An asparagine flanked by exposed phenylalanines marked the site on this target, a calcium-binding protein from an unclassified Synechococcus. Its polar side chain stood among aromatic rings on neighbouring strands, with loops rich in asparagine and acidic residues around the rim.

The target sequence was: MAASPIQNQQILGPDGRWDFSNLADTVSLENFPDSLGQPTRMNGGDDQVTGSSIPIPGWFNDVNGNLGNDFLVGGTGRDKYLGGNENDFLAGDAGADWLNGNVGNDNVSGGAGNDIVRGGAGNDFVFGEAGDDIVTGDLVCRPGNNS

The starting design, a helical minibinder of 73 residues, was: DEMKDAIKQFEKMAKKGKFKKALKKMAKHEPVKEFAKQQLDTFKKGPKDPKLGKKIAKVMKRQFAMMAEMEKQ

Structure prediction before any mutation:
């Protein structure tokens, strides 16, 4: 019934979540204004996502990498990123972010702002960086001097 | 390419044992060498977009500085 999205495109799924393709997607979410801040699934493929810095209430970006080795990089606002399975790279950049690598050997950086950062299962690189962060999961690298 | 330079830096410093303490603490379920290789492989498959690669390289350089500080402790 529902058509599958093609590479670098999305469709609104029946559960109200936006779906990108099962191929390797490379997207800037600012180019998808209808889904800004809405729950978005990258599904399969090794995806590369640049989050939008367009200011909106709530999450500027709400993205689940799902399957594949994904790169999810945020912008200036509050971002919610889930890595999903396999080995992901998550960076919140600026803003108060919520990041979870989930399963796999992930690399997760909160960036500036007061972040919540979780590595999840597996051997993760987890960095809170600047700000008053809550960091949980595997071994945590925190700055020795919070300047 | 800034991303390629950051990857080479990580590979070089990991090979010289510069991040040994940090990597050992992070690699709970795998040998340190395999964990470092997985990170390198992920980065090597990383973004072709120069703008995204530049942002990621900046993050990686901050991570390297934090791991280097951890080695002093």
């Amino acid at each position: 019934m529902a058509a599958s999205p093609i590479q670098n495109q999305q469709i609104l799924g029946p559960d109200g979540r936006w779906d990108f393709s099962n191929l390797a997607d490379t997207v800037s979410l600012e180019n998808f204004p209808d889904s800004l801040g809405q729950p978005t699934r990258m599904n399969g493929g090794d995806d590369q996502v640049t989050g939008s810095s367009i200011p909106i209430p709530g999450w500027f970006n709400d993205v689940n990498g799902n399957l594949g080795n994904d790169f999810l990089v945020g912008g200036t606002g509050r971002d919610k990123y889930l890595g999903g399975n396999e080995n992901d790279f998550l960076a919140g950049d600026a803003g108060a972010d919520w990041l979870n690598g989930n399963v796999g050997n992930d690399n997760v950086s909160g960036g500036a702002g007061n972040d919540i950062v979780r590595g999840g299962a597996g051997n993760d690189f987890v960095f809170g960086e600047a700000g008053d962060d809550i960091v949980t999961g595997d071994l945590v690298c925190r700055p020795g001097n919070n300047s | 390419d800034e991303m390629k330079d950051a990857i080479k830096q990580f590979e070089k410093m990991a090979k010289k044992g510069k991040f040994k303490k940090a990597l050992k603490k992070m690699a709970k379920h795998e040998p340190v060498k395999e964990f470092a290789k997985q990170q390198l492989d992920t980065f090597k498959k990383g973004p072709k977009d120069p703008k995204l690669g530049k942002k990621i390289a900046k993050v990686m350089k901050r991570q390297f500085a934090m791991m280097a500080e951890m080695e002093k402790q």

Nothing here was measured: the structures were predicted, and every effect on binding came from a model's assessment of the interface.

At the start, the binder's third and fourth helices and the loop between them lay across target Phe71, Phe89, Phe125 and Phe127 and the asparagine among them, Asn107. The second helix reached the edge near target Phe125. Each mutant was made from, and compared with, the parent sequence, meaning the best design up to that point.

Serine in place of Pro47, with alanine in place of Arg62, was predicted to weaken binding. The loop proline had rested against target Gln48 and Phe71, whereas serine only grazed Gln48. On the fourth helix, alanine gave up the arginine's salt bridge to target Glu129. The binder also shifted, and either loss could have been responsible.

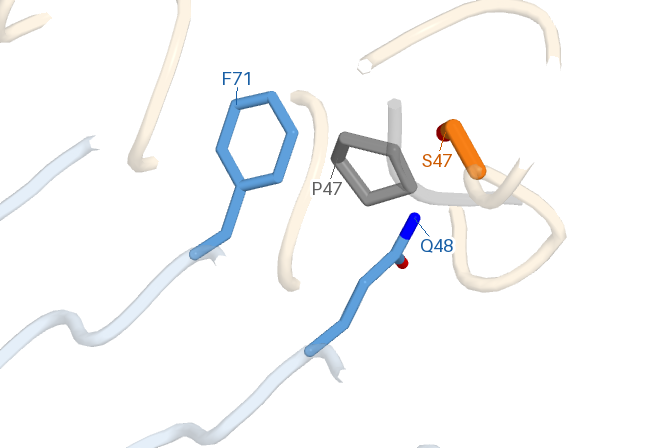
Serine in place of Pro47 beside target Gln48 and Phe71, with the old side chain gray, the new one orange and target residues blue. Throughout, dashed lines are the polar contacts of just the one model drawn; some don't hold up in repeat predictions, and the text doesn't count them.

With arginine in place of Ile56 and methionine in place of Gln63, both on the fourth helix, predicted binding was greatly reduced. Isoleucine had covered target Phe71, Val73 and Phe89, but arginine reached only Phe71 in a shifted pose. Methionine lay against target Phe89 and Ser109 without glutamine's hydrogen bonds to Asn107 and Ser109. Both probably mismatched their surroundings, one bringing charge to a greasy patch and the other leaving polar groups unpartnered.

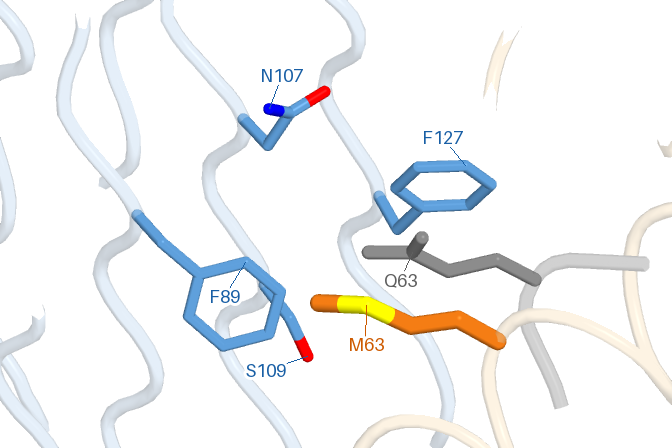
Methionine in place of Gln63, with target Phe89, Asn107, Ser109 and Phe127.

A mutant with glutamate in place of both Met26 and Lys55 was predicted to bind more weakly. On the second helix, position 26 lost its hold on target Phe125, Phe127, Leu139 and Cys141. On the fourth, the lysine's salt bridge to target Asp93 gave way to two neighbouring negative charges, which presumably repelled each other.

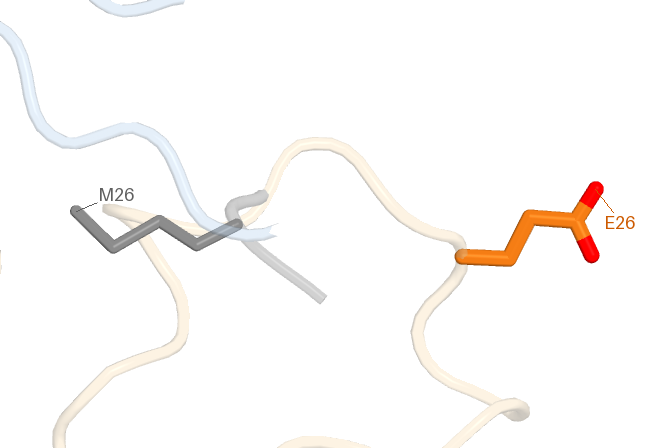
Glutamate in place of Met26, with the old binder laid onto the new pose and no target residue near enough to draw.

The modelled interaction got much weaker with asparagine in place of Ile56 and tryptophan in place of Arg62. The binder could not be placed reliably, so the new contacts were unknown. Chemically, asparagine seemed a poor match for the isoleucine's hydrophobic patch, and tryptophan had no charge to offer target Glu129.

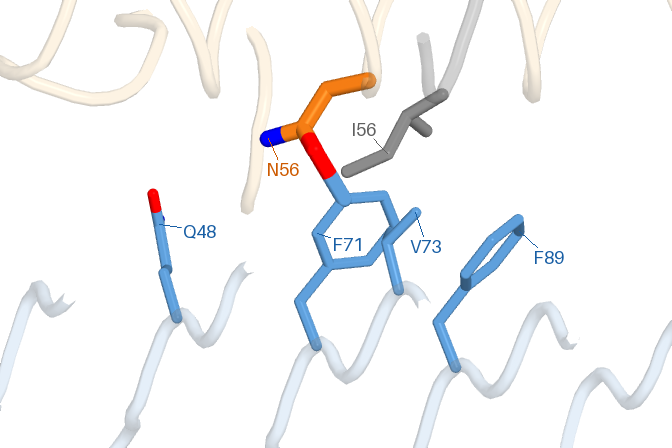
Asparagine in place of Ile56, with target Gln48, Phe71, Val73 and Phe89.

Tyrosine in place of Phe35 and leucine in place of Gln38, on the third helix, left predicted binding essentially unchanged. Tyrosine kept the ring against target Asn123 and Phe125 and added a hydrogen bond to the backbone of Asp124, while leucine lost glutamine's bond to target Asn105. Gain and loss may have cancelled, and neither substitution was kept.

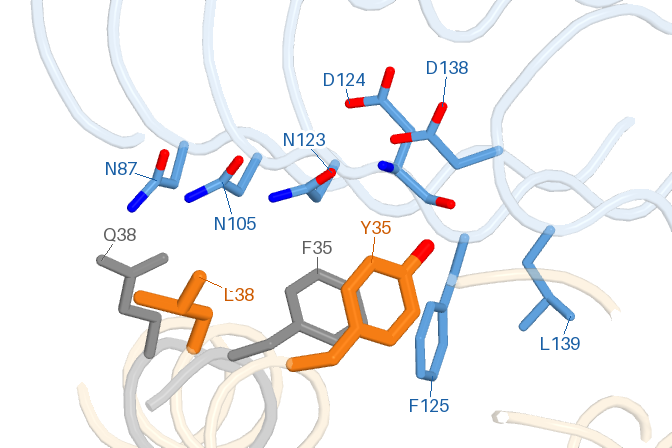
Tyrosine in place of Phe35 and leucine in place of Gln38, near target Asn105, Asn123, Asp124 and Phe125.

Lysine in place of Phe35, paired with methionine in place of Gln63, was predicted to weaken binding severely. No trustworthy complex emerged to explain why. The pair removed both an aromatic partner for target Phe125 and the amide that had bonded to target Asn107 and Ser109, and their costs could not be separated.

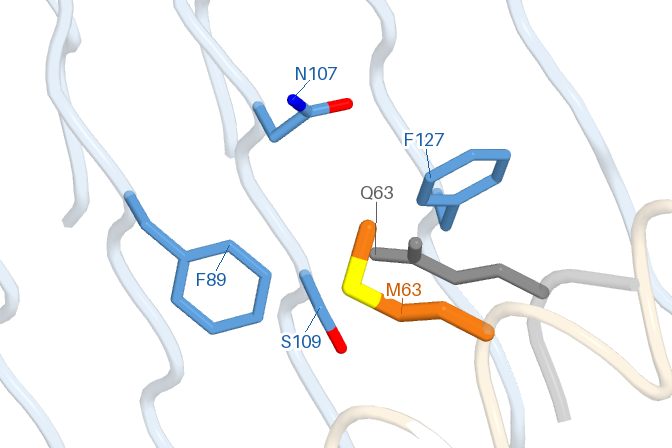
Methionine in place of Gln63, shown among target Phe89, Asn107, Ser109 and Phe127.

Predicted binding was about the same with isoleucine in place of Leu23, aspartate in place of Glu30, glutamate in place of Asp49 and alanine in place of Val59. The binder shifted, and positions 23 and 30 made no lasting contact, while the lengthened loop residue 49 reached target Thr26. On the fourth helix, alanine met target Val73 and Phe89 where valine had met Phe89 and Ala91, suggesting that a small side chain sufficed. The parent sequence stayed as it was.

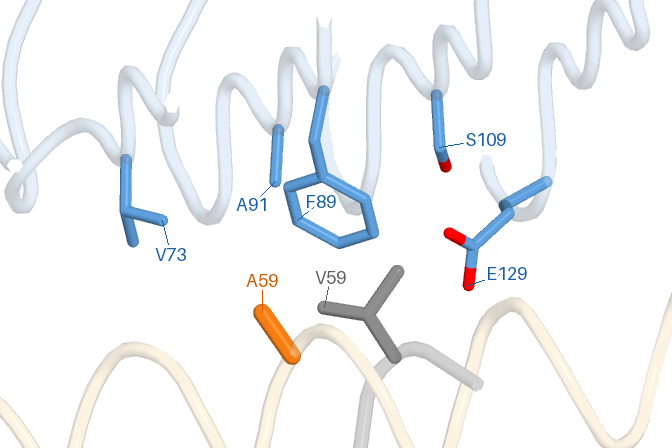
Alanine in place of Val59, with target Val73, Phe89 and Ala91.

A mutant combining glutamine in place of both His29 and Lys48, lysine in place of Val59 and asparagine in place of Met67 was predicted to bind far worse. Its pose was too uncertain to read. In the parent sequence, the loop histidine had touched target Asn123, and Met67 on the fourth helix had covered target Phe125 and Phe127. Making positions 59 and 67 polar together may have disrupted packing on the aromatic face.

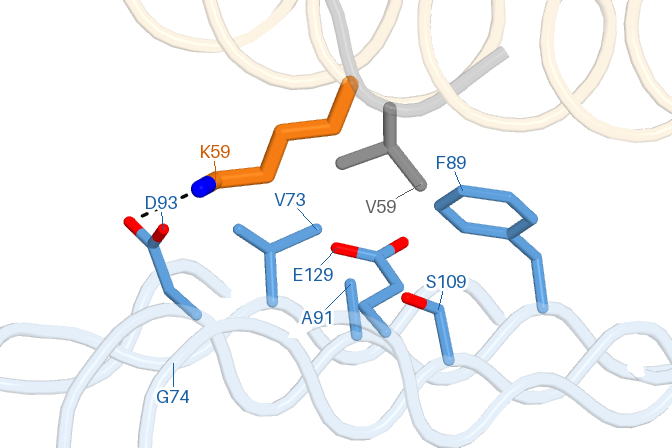
Lysine in place of Val59, with target Val73, Phe89, Ala91 and Asp93.

Asparagine in place of Gln38 and lysine in place of Asp41, both on the third helix, improved predicted binding. The shorter amide exchanged a hydrogen bond to target Asn105 for contact with Phe125. Lysine merely brushed target Asn69 and Asn87, though its charge may have suited this acidic target better than aspartate's. Elsewhere, binder Phe35 gained target Phe127 and binder Met60 gained target Phe89, while binder Phe10, Leu23 and Met26 left target Phe125. This mutant became the parent sequence.

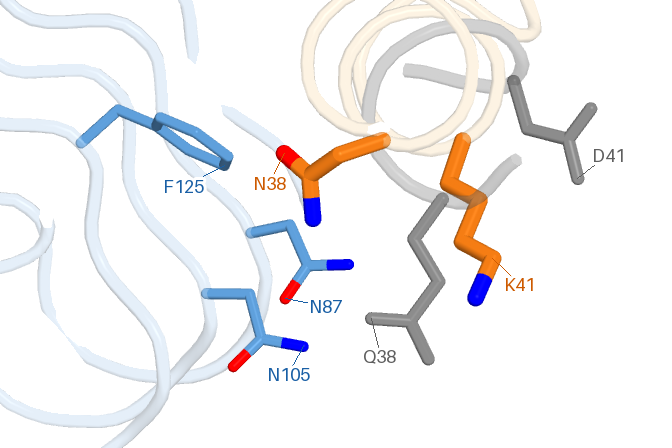
Asparagine in place of Gln38 and lysine in place of Asp41, with target Asn87, Asn105 and Phe125.

With isoleucine in place of Thr42 and glutamine in place of Met66, the modelled interaction got weaker. On the third helix, isoleucine touched target Phe71, Asn87 and Asp106, where threonine had touched Asn87 and Asp88. Glutamine on the fourth kept methionine's neighbours, target Phe127 and Glu129, but perhaps suited the ring less well. The recently gained contacts of binder Phe35 and Asn38 with target phenylalanines also disappeared.

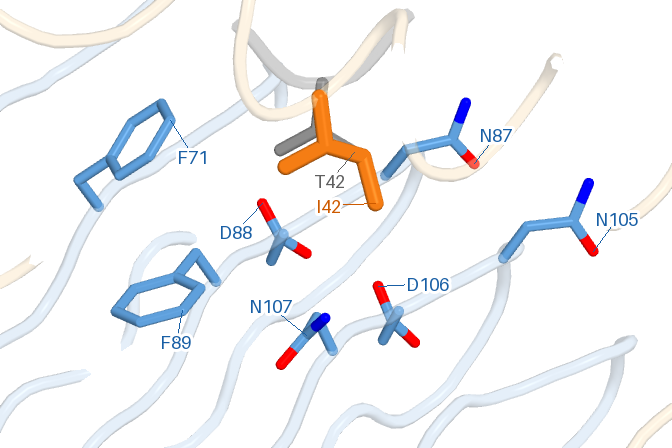
Isoleucine in place of Thr42, with target Phe71, Asn87, Asp88 and Asp106.

Glutamine in place of Glu30 together with leucine in place of Gln63 sharply reduced predicted binding. Loop position 30 had no stable contact before or after, which pointed toward position 63. Leucine fitted against target Ser109, Phe127 and Glu129, but its side chain could not hydrogen-bond. Binder Gln39 lost its bond to target Asn107 too, so that asparagine was probably left poorly satisfied.

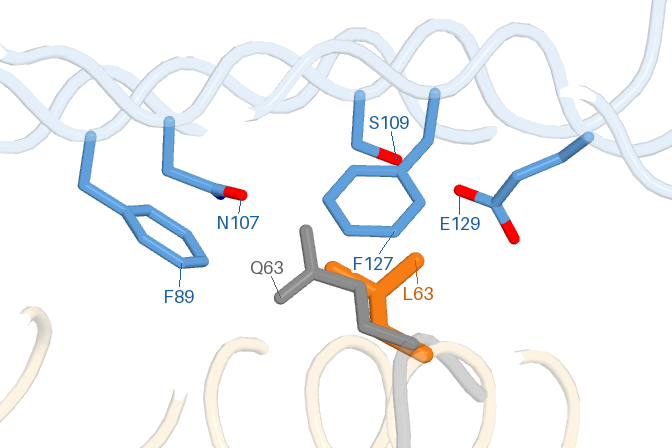
Leucine in place of Gln63, with target Asn107, Ser109, Phe127 and Glu129.

Asparagine in place of both Gln39 and Lys41, tyrosine in place of Lys45 and methionine in place of Val59 were together predicted to weaken binding. Position 39 on the third helix still bonded to target Asn107, and positions 41 and 45 remained peripheral. Methionine spread beyond target Phe89 and Ala91 to Val73 and Asp93, while binder Gln63 lost its bond to target Ser109, hinting that the extra bulk disturbed the helix's seating.

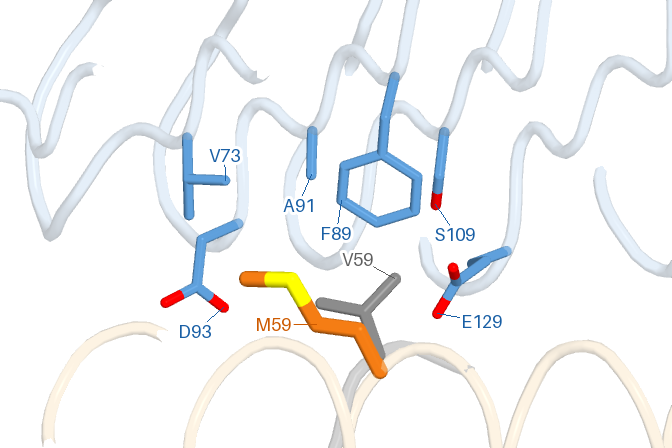
Methionine in place of Val59, with target Val73, Phe89, Ala91 and Asp93.

The binder was predicted to bind much more weakly with tyrosine in place of both Phe43 and Val59, aspartate in place of Gly46 and tryptophan in place of Met60. In the loop, position 43 lost target Phe89 and position 46 lost its backbone hydrogen bond to target Gln48. On the fourth helix, tyrosine added hydrogen bonds to target Asp93 and tryptophan reached target Phe71. Despite those gains, the larger rings may have crowded their neighbours, since binder Pro47 came off target Phe71 and binder Ile56 off target Val73.

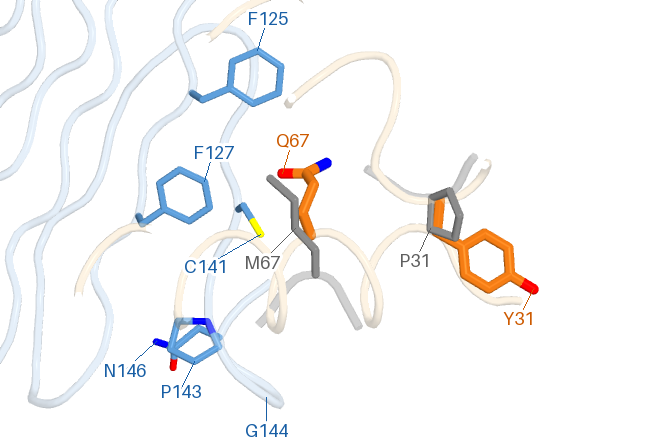
Glutamine in place of Met67 and tyrosine in place of Pro31, with target Phe125, Phe127 and Cys141.



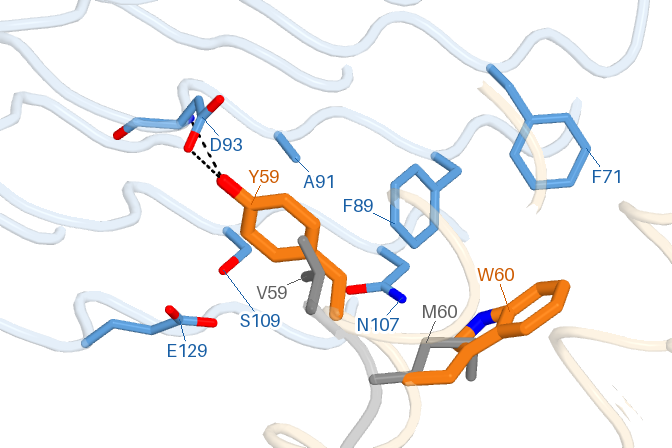
Tyrosine in place of Val59 and tryptophan in place of Met60, with target Phe71, Phe89, Ala91 and Asp93.

Just before that mutant, tyrosine in place of Pro31 with glutamine in place of Met67 had left predicted binding about unchanged and had not been kept. Loop position 31 stayed clear of the target, while glutamine retained target Phe125 and lost Phe127, so position 67 apparently tolerated some polarity.

Predicted binding was reduced by methionine in place of Val59, isoleucine in place of Met66, tyrosine in place of Met70 and glutamine in place of Glu71, all on the fourth helix. Methionine again spread to target Val73 and Asp93, and binder Gln63 again lost its bond to target Ser109. Isoleucine kept target Phe127 but not Glu129, tyrosine only skimmed target Arg142, and position 71 stayed free. The repeated pattern added to the suspicion that position 59 had little spare room.

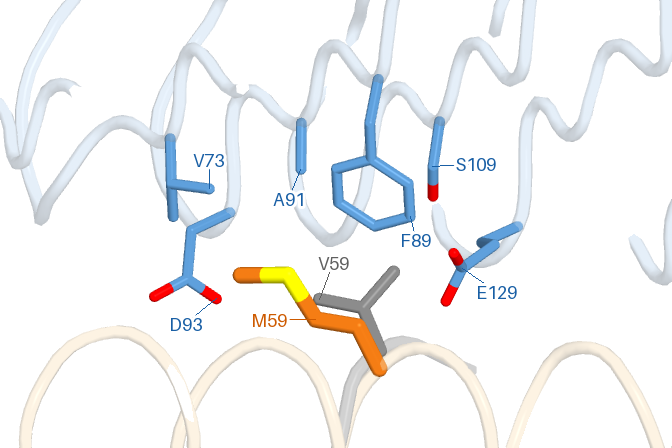
Methionine in place of Val59, near target Val73, Phe89, Asp93 and Ser109.

A mutant with glutamine in place of both Glu30 and Glu34, isoleucine in place of Phe35 and methionine in place of Lys45 was predicted to bind worse. The phenylalanine had spanned target Asn107, Phe125 and Phe127, whereas isoleucine reached only Phe125. In the loops, position 30 gained a hydrogen bond to target Asn123 and position 45 met target Asn69, while position 34 made no contact. These gains at the rim apparently did not repay the lost ring.

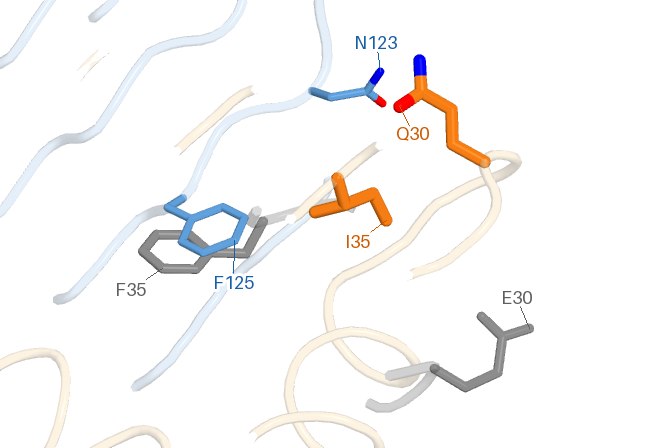
Isoleucine in place of Phe35 and glutamine in place of Glu30 by target Asn123 and Phe125, with the old binder laid onto the new pose.

With asparagine in place of Gln39, isoleucine in place of Thr42, glutamine in place of Lys44 and alanine in place of Glu71, the modelled interaction got stronger. Isoleucine kept threonine's neighbours, target Asn87 and Asp88, and added Phe71, Phe89, Asp106 and Asn107. Asparagine preserved the hydrogen bond to target Asn107, while positions 44 and 71 made little or no contact. The substitutions at 39 and 42 had each appeared in a mutant predicted to bind worse, so context mattered; perhaps the shorter amide let isoleucine settle in. All four entered the parent sequence.

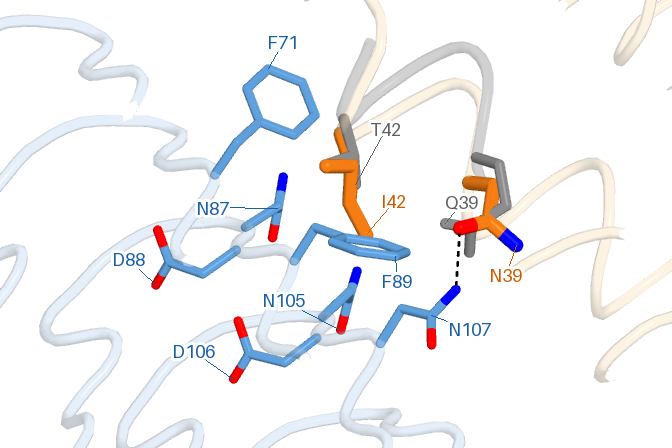
Isoleucine in place of Thr42 and asparagine in place of Gln39, with target Phe71, Asn87, Phe89 and Asn107.

Tryptophan in place of Pro47 and valine in place of Met67 greatly reduced predicted binding. Tryptophan still touched target Phe71 but lacked proline's restraint on the loop backbone. Valine held only target Phe127, where methionine had also reached Phe125 and Cys141. Since glutamine had been tolerated at 67, the loop change or valine's poor fit to a helix may have mattered more than those lost contacts.

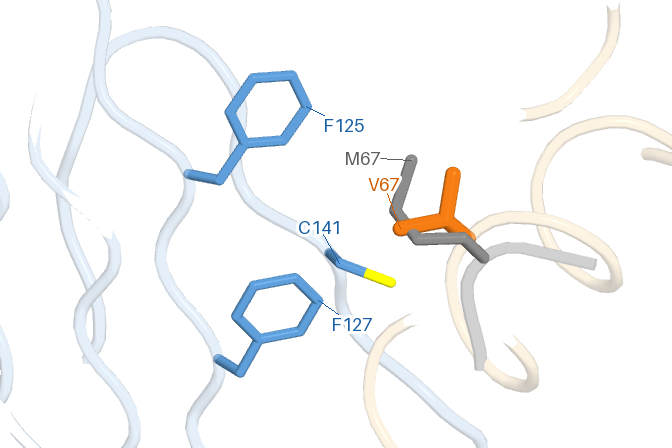
Valine in place of Met67, with target Phe125, Phe127 and Cys141.

The best design overall carried Asn38, Asn39, Lys41, Ile42, Gln44 and Ala71. Its interface was modelled with confidence, and it was predicted to bind far more tightly than the starting design.

Its sequence was: DEMKDAIKQFEKMAKKGKFKKALKKMAKHEPVKEFAKNNLKIFQKGPKDPKLGKKIAKVMKRQFAMMAEMAKQ

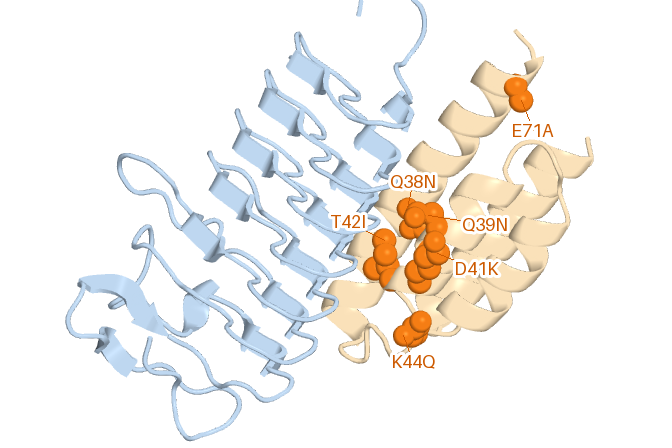
The whole final complex, with the target pale blue, the binder pale orange and side chains that differ from the start as orange spheres.

The predictions favored a binder that covered the target's phenylalanines with hydrophobic side chains while offering amides to target Asn107. Binder Asn39 and Gln63 supplied those amides, and every mutant that made position 63 hydrophobic was predicted to bind far worse. Around target Phe71, Val73 and Phe89, the favored binder residues were Ile42, Phe43, Pro47, Ile56 and Met60, with something small and nonpolar at 59. Over target Phe125 and Phe127, they were an aromatic ring at 35 and methionines at 66 and 67, although 67 also accepted glutamine. At the rim, the preferred design paired Asn38 with Lys41 and kept Lys55 and Arg62, the latter opposite target Glu129.

The predictions disfavored polar or charged residues at 56, bulk at 59, loss of the ring at 35 or the proline at 47, and negative charge facing target Asp93. Because every mutant carried several substitutions, each of these preferences remained an inference from combinations.